Substitutions in a minibinder against a DUF3168 domain-containing protein

The target is a DUF3168 domain-containing protein from Sphingomonadaceae.

Target sequence: MSAEGVLQAAVLAALRGDAVLAAGLNGVFEGPAVKASTPYAELGDLLSVDWGTKTHAGREVRVGVTLRDAAATAVRVRWLAEVAGAAIERCPRDLDGWRVASVALVRMRVLRGPPGQWSAVVEYRVRMMAA

Starting binder sequence: SKKEDIKNIKKIGEKVWKEVVGRPPKDVEVDIEDNIGYVAIEGEGTPNKYEEVIEKHKKEYREKYSSGIKDIKFVFMN

This is the structural model for those sequences.
Amino acid sequence: MSAEGVLQAAVLAALRGDAVLAAGLNGVFEGPAVKASTPYAELGDLLSVDWGTKTHAGREVRVGVTLRDAAATAVRVRWLAEVAGAAIERCPRDLDGWRVASVALVRMRVLRGPPGQWSAVVEYRVRMMAA
Amino acid sequence: SKKEDIKNIKKIGEKVWKEVVGRPPKDVEVDIEDNIGYVAIEGEGTPNKYEEVIEKHKKEYREKYSSGIKDIKFVFMN
Repeated sequence: MSAEGVLQAAVLAALRGDAVLAAGLNGVFEGPAVKASTPYAELGDLLSVDWGTKTHAGREVRVGVTLRDAAATAVRVRWLAEVAGAAIERCPRDLDGWRVASVALVRMRVLRGPPGQWSAVVEYRVRMMAA
Repeated sequence: SKKEDIKNIKKIGEKVWKEVVGRPPKDVEVDIEDNIGYVAIEGEGTPNKYEEVIEKHKKEYREKYSSGIKDIKFVFMN
């Protein structure tokens, strides 16, 4: 089982299982949603690189979540991004065959789309060790 | 009305931030969706001060106004 696979499952479960996000989002999707009501979240590509030593298997994985909203301002999508980030940080550290060594926020950005449409990108760097 | 609710939420946000932090915020932005207020306050603060702002805002808003707003959510930006 890959580090990326177990992490993707854990992040998705954390986002879908968070009570605040469940009340505030119309869905959490893997990849681009085709037809979804705002606000919603998309779990993006999990890209990884080697983070091992000569004697220890490890992976460094980038986790990206995009919150999408339609509103007069970006205030709600900013709030949702904060809640999503907190949920990711609370993911379990012991994942089938892997141990999460660190979870670090890389960036949190708000992007203006067409008028009245907003996105917030939350990106984490997760370092994992074979357990 | 929604416009009046936004104005009132913003006014209390500015007031409470100044009381807790000791200086006015750089900005306060408010939106209402589904009868939930969303407040973004820009300014230099700390987690303890953010918690105090939230509690004072919710208390003062509830005491001063009778509105259809179900809850108020906060985000803080440095």

All structures and binding outcomes here are predictions, with no affinity measurements behind them.

Round 1. With the starting design as the baseline, what does D31T do in the binder's first strand? Result: It is predicted to be tolerated, and the baseline stays. D31 hydrogen-bonds to both the backbone and the side chain of T73, in a target loop. Threonine keeps only the side-chain bond, which suggests that the backbone bond is dispensable here.

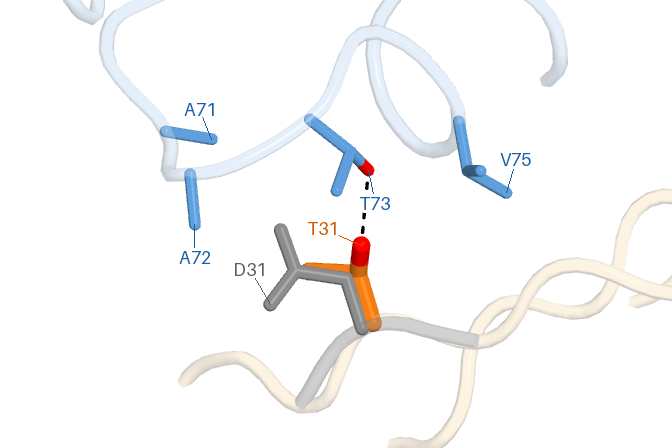
D31T beside target A71, A72, T73 and V75, with the old side chain gray, the new one orange and target residues blue. Dashes in these pictures mark polar contacts in a single prediction; only those that persist from model to model count as bonds in the text.

Round 2. How does the binder fare with E33D, further along that strand? Result: The predicted effect is strongly negative. E33 lies against target R76, whereas the variant cannot be placed reliably on the target. Aspartate keeps the charge but is one methylene shorter, so reach may matter at this position.

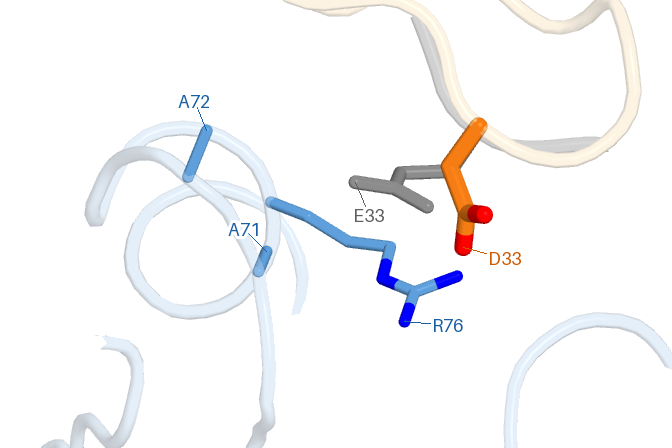
E33D laid onto the baseline pose, with target A71, A72 and R76.

Round 3. What follows when D31N turns an acid into an amide? Result: The substitution is predicted to be highly damaging. The baseline's hydrogen bonds to target T73 give way to an uncertain binding arrangement. Loss of charge alone is an unlikely cause, since neutral threonine is tolerated, and the contacts leave the difference unexplained.

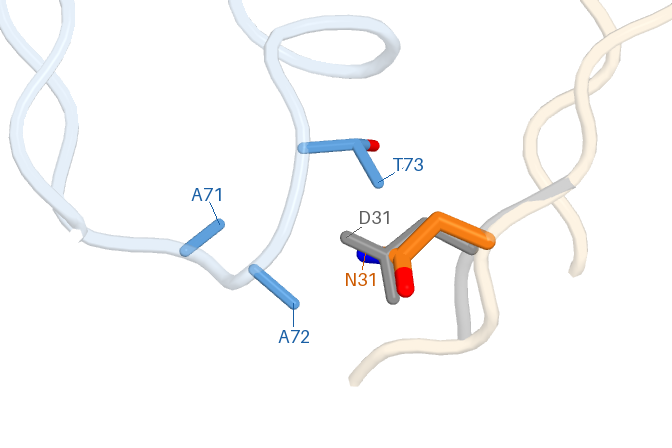
D31N with target A71, A72 and T73.

Round 4. What is the effect of V75F in the binder's third strand? Result: The predicted effect is large and negative. Binder V75 rests against R78 and E82 on the target's helical surface, and with phenylalanine no dependable complex emerges. The ring may be too bulky for the space valine occupies.

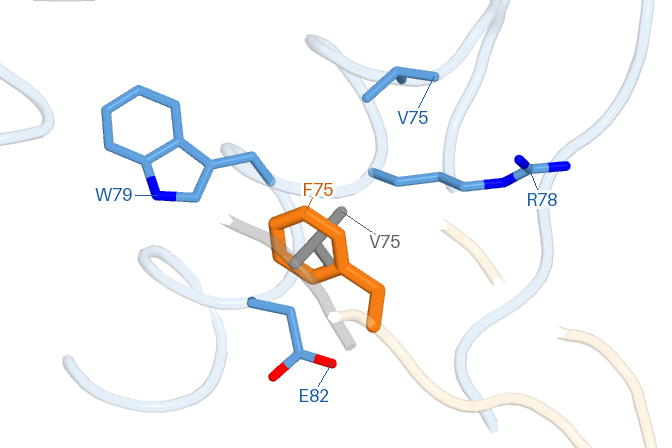
Binder V75F with target V75, R78, W79 and E82.

Round 5. How does K73P, also in the third strand, affect the binder? Result: It is predicted to be severely damaging. K73 leans on target W79, but the proline variant has no well-defined place on the target. Proline lacks both a long side chain and a backbone NH, so it may sacrifice that contact and disturb the strand.

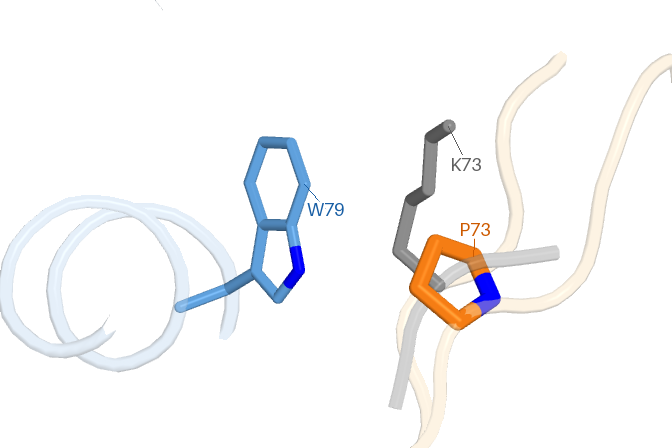
K73P laid onto the baseline pose, with target W79.

Round 6. What about K73R at the same position? Result: It is predicted to be highly advantageous and becomes the baseline. Arginine contacts target W79 as lysine does, while binder V75 gains a contact with target W79 and loses one with target E82. The flat, positive guanidinium group may suit the tryptophan ring better than lysine's amine.

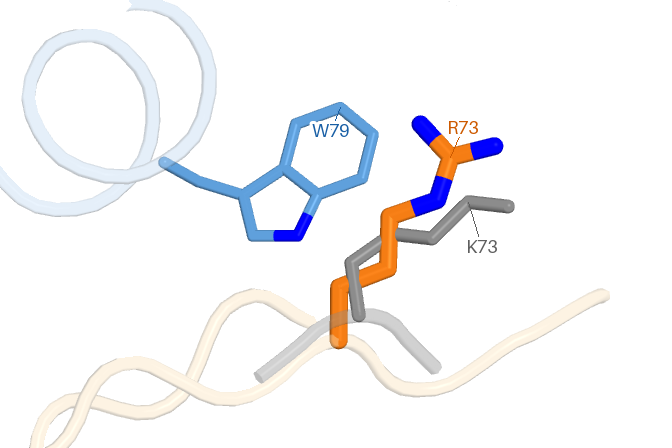
K73R with target W79.

Round 7. With R73 in place, what does Y38W do in the binder's second strand? Result: The predicted effect is sharply negative. Y38 touches target V75, R76 and W79, and replacing it leaves the binding mode unresolved. Tryptophan is also aromatic, but its larger ring system may not fit among these residues.

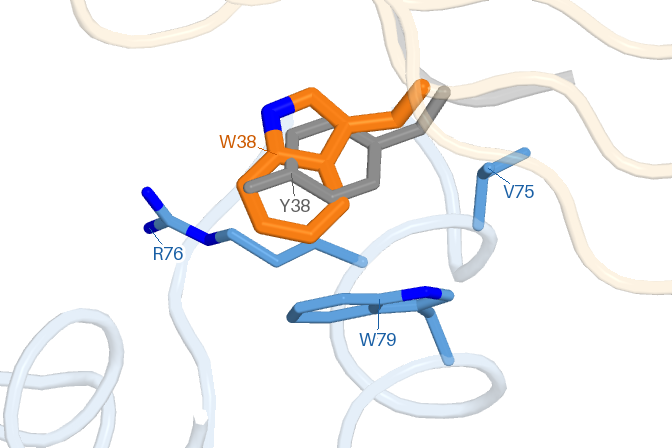
Y38W with target V75, R76 and W79.

Round 8. How does the binder respond to D31F? Result: This substitution is predicted to be very damaging. In the current baseline, D31 sits against target T73 and hydrogen-bonds to its side chain and to the backbone of target A72 and T73. The variant yields no reliable complex, plausibly because a large nonpolar ring crowds the loop and offers its polar groups no partner.

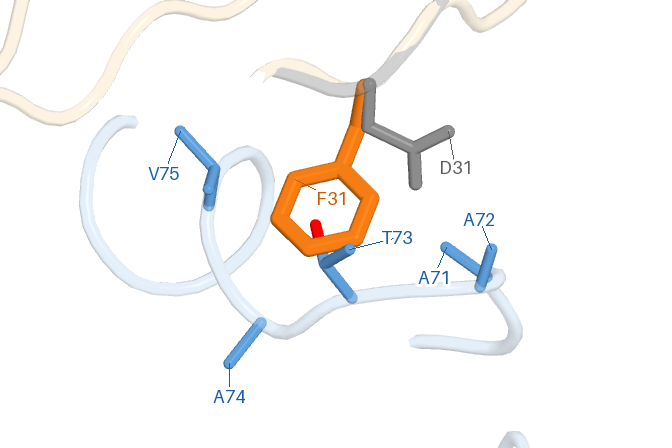
D31F laid onto the baseline pose, with target A71, A72, T73, A74 and V75.

Round 9. What happens when Y38T puts a smaller hydroxyl-bearing residue in the binder's second strand? Result: The predicted effect is strongly negative. Without tyrosine against target V75, R76 and W79, the binder's placement becomes uncertain. Threonine is probably too short to span them, and together with round 7 this suggests a need for tyrosine's particular size and shape.

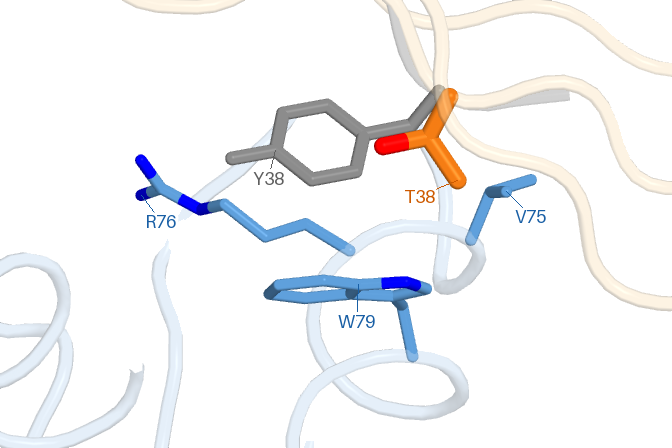
Y38T laid onto the baseline pose, with target V75, R76 and W79.

Round 10. What does R73F do in the binder's third strand? Result: It is predicted to be highly damaging. R73 lies against target W79, and although two aromatic rings can stack in principle, the variant finds no convincing binding position. The residues tried here point to a preference for a long, positively charged side chain.

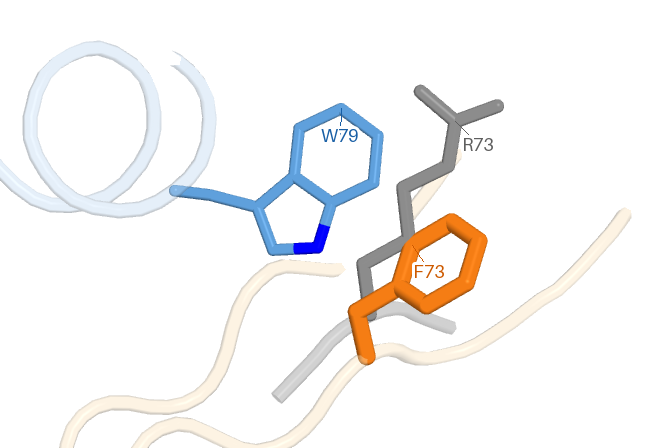
R73F laid onto the baseline pose, with target W79.

Round 11. How does the binder fare when E33Q removes a charge but keeps the length? Result: The predicted effect is positive, and Q33 joins the baseline. E33 touches target A71 and R76, while Q33 keeps only the R76 contact, and binder D31 loses its hydrogen bonds to target T73. These losses do not explain the gain, but position 33 evidently needs no negative charge to sit beside the arginine.

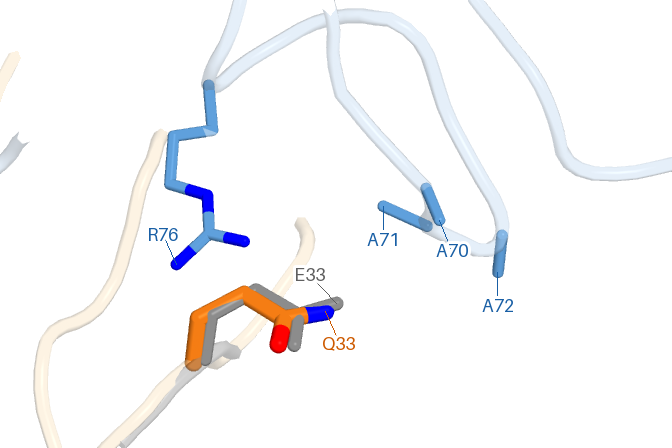
E33Q with target A70, A71, A72 and R76.

Round 12. What comes of D31N+V39G, in the binder's first and second strands? Result: The pair is predicted to be severely damaging. In the baseline, D31 rests on target T73 and V39 only grazes target V75; the variant cannot be positioned with confidence. D31N is already damaging alone in round 3, and glycine may loosen the strand, but their shares cannot be separated here.

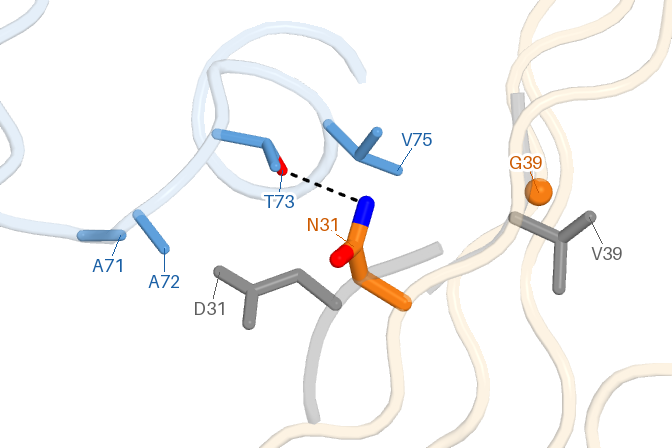
D31N+V39G with target A71, A72, T73 and V75.

Round 13. What is the effect of S66D in a binder loop? Result: The predicted effect is neutral, so the baseline keeps S66. Neither serine nor aspartate makes a lasting contact with the target, which is consistent with the added charge making little difference.

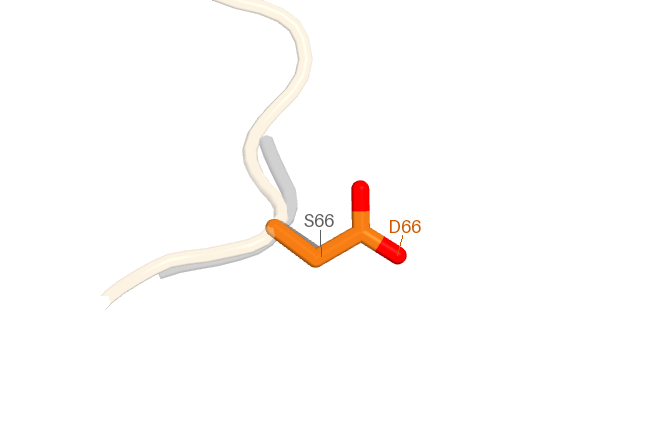
S66D, with no target residue near enough to be drawn.

Round 14. What does Y50R+S66D do, pairing that loop substitution with one in the binder's second helix? Result: The pair is predicted to be advantageous, and both substitutions enter the baseline. Neither position steadily touches the target before or after, though binder V75 regains its contact with target E82. Since S66D alone is neutral, Y50R appears to matter, by itself or together with D66. Any such effect seems indirect, and the contacts do not reveal its cause.

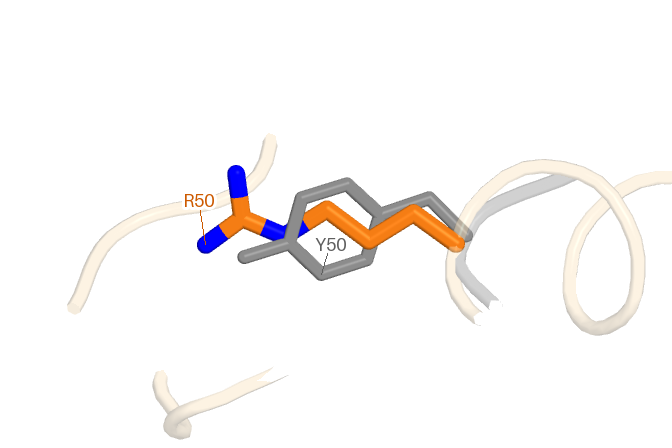
Y50R, with no target residue near enough to be drawn.

Round 15. How does Q33H affect the binder? Result: Its predicted effect is positive, and H33 is carried forward. Histidine keeps glutamine's contact with target R76 and adds one with target A71. Its ring may fit well between loop and helix, though touching A71 cannot be the whole reason, because the less favorable glutamate also does so.

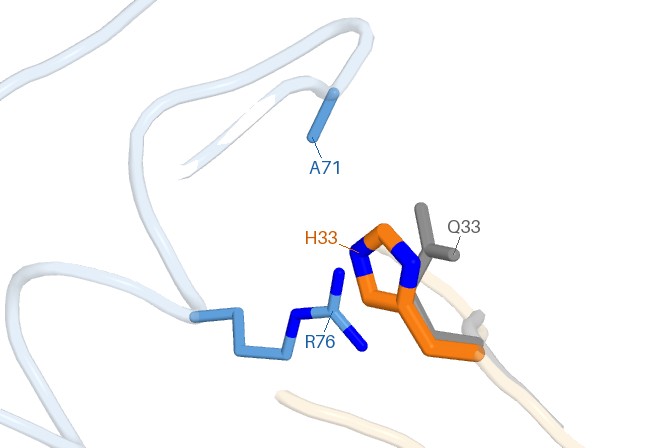
Q33H with target A71 and R76.

Round 16. What does E29Q do in the binder's first strand? Result: It is predicted to be tolerated, leaving the baseline unchanged. E29 sits against target T73 and V75, whereas Q29 only brushes them, and binder D31 gains a hydrogen bond to the backbone of target T73. These changes may offset each other, and the charge at position 29 seems inessential.

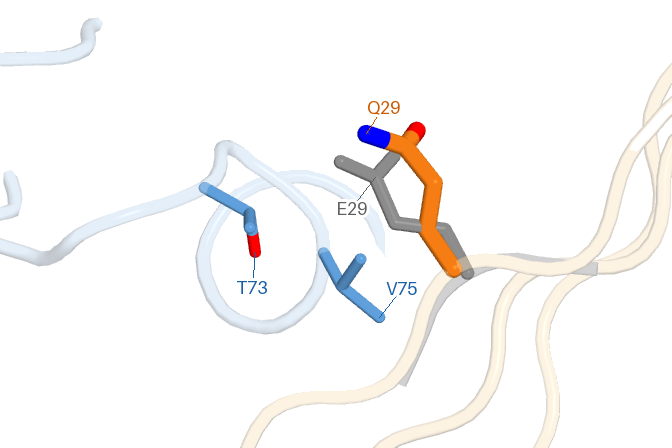
E29Q with target T73 and V75.

The best design overall is the baseline from round 15, which carries E33H+Y50R+S66D+K73R relative to the start. It is predicted to bind far better than the starting design, and its interface is modelled with confidence.

Final binder sequence: SKKEDIKNIKKIGEKVWKEVVGRPPKDVEVDIHDNIGYVAIEGEGTPNKREEVIEKHKKEYREKYDSGIKDIRFVFMN

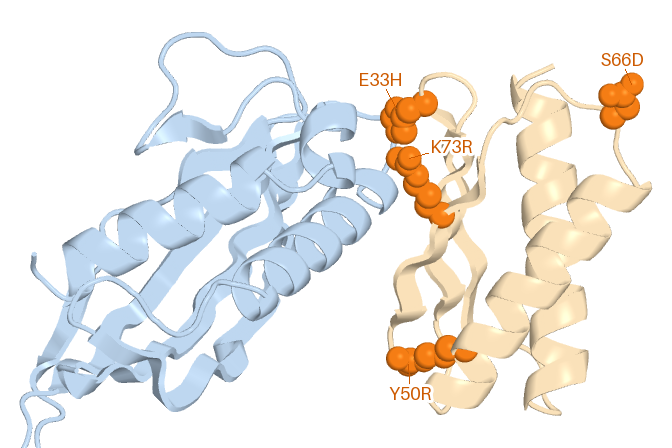
The whole final complex, with the target pale blue, the binder pale orange and side chains that differ from the start as orange spheres.

For this target, the predictions favor a face of three binder strands covering the target's A71 to T73 loop and its helical residues V75, R76, R78, W79 and E82. Against the helical surface, they favor tyrosine at binder position 38, spanning target V75, R76 and W79, and arginine at binder position 73, beside target W79. A compact valine at binder position 75 meets target R78 and E82. Binder A40 and M77 touch target V75 and R78 respectively, but alternatives to them are untested.

Near the loop, the predictions favor histidine at binder position 33, with glutamine next and the acids behind. Binder position 31 suits aspartate or threonine, both able to hydrogen-bond to target T73, and position 29 accepts glutamate or glutamine. Away from the interface, binder R50 with D66 is predicted to help.

The binder choices predicted to be damaging, and so best avoided, are asparagine or phenylalanine at 31, aspartate at 33, tryptophan or threonine at 38, proline or phenylalanine at 73, and phenylalanine at 75.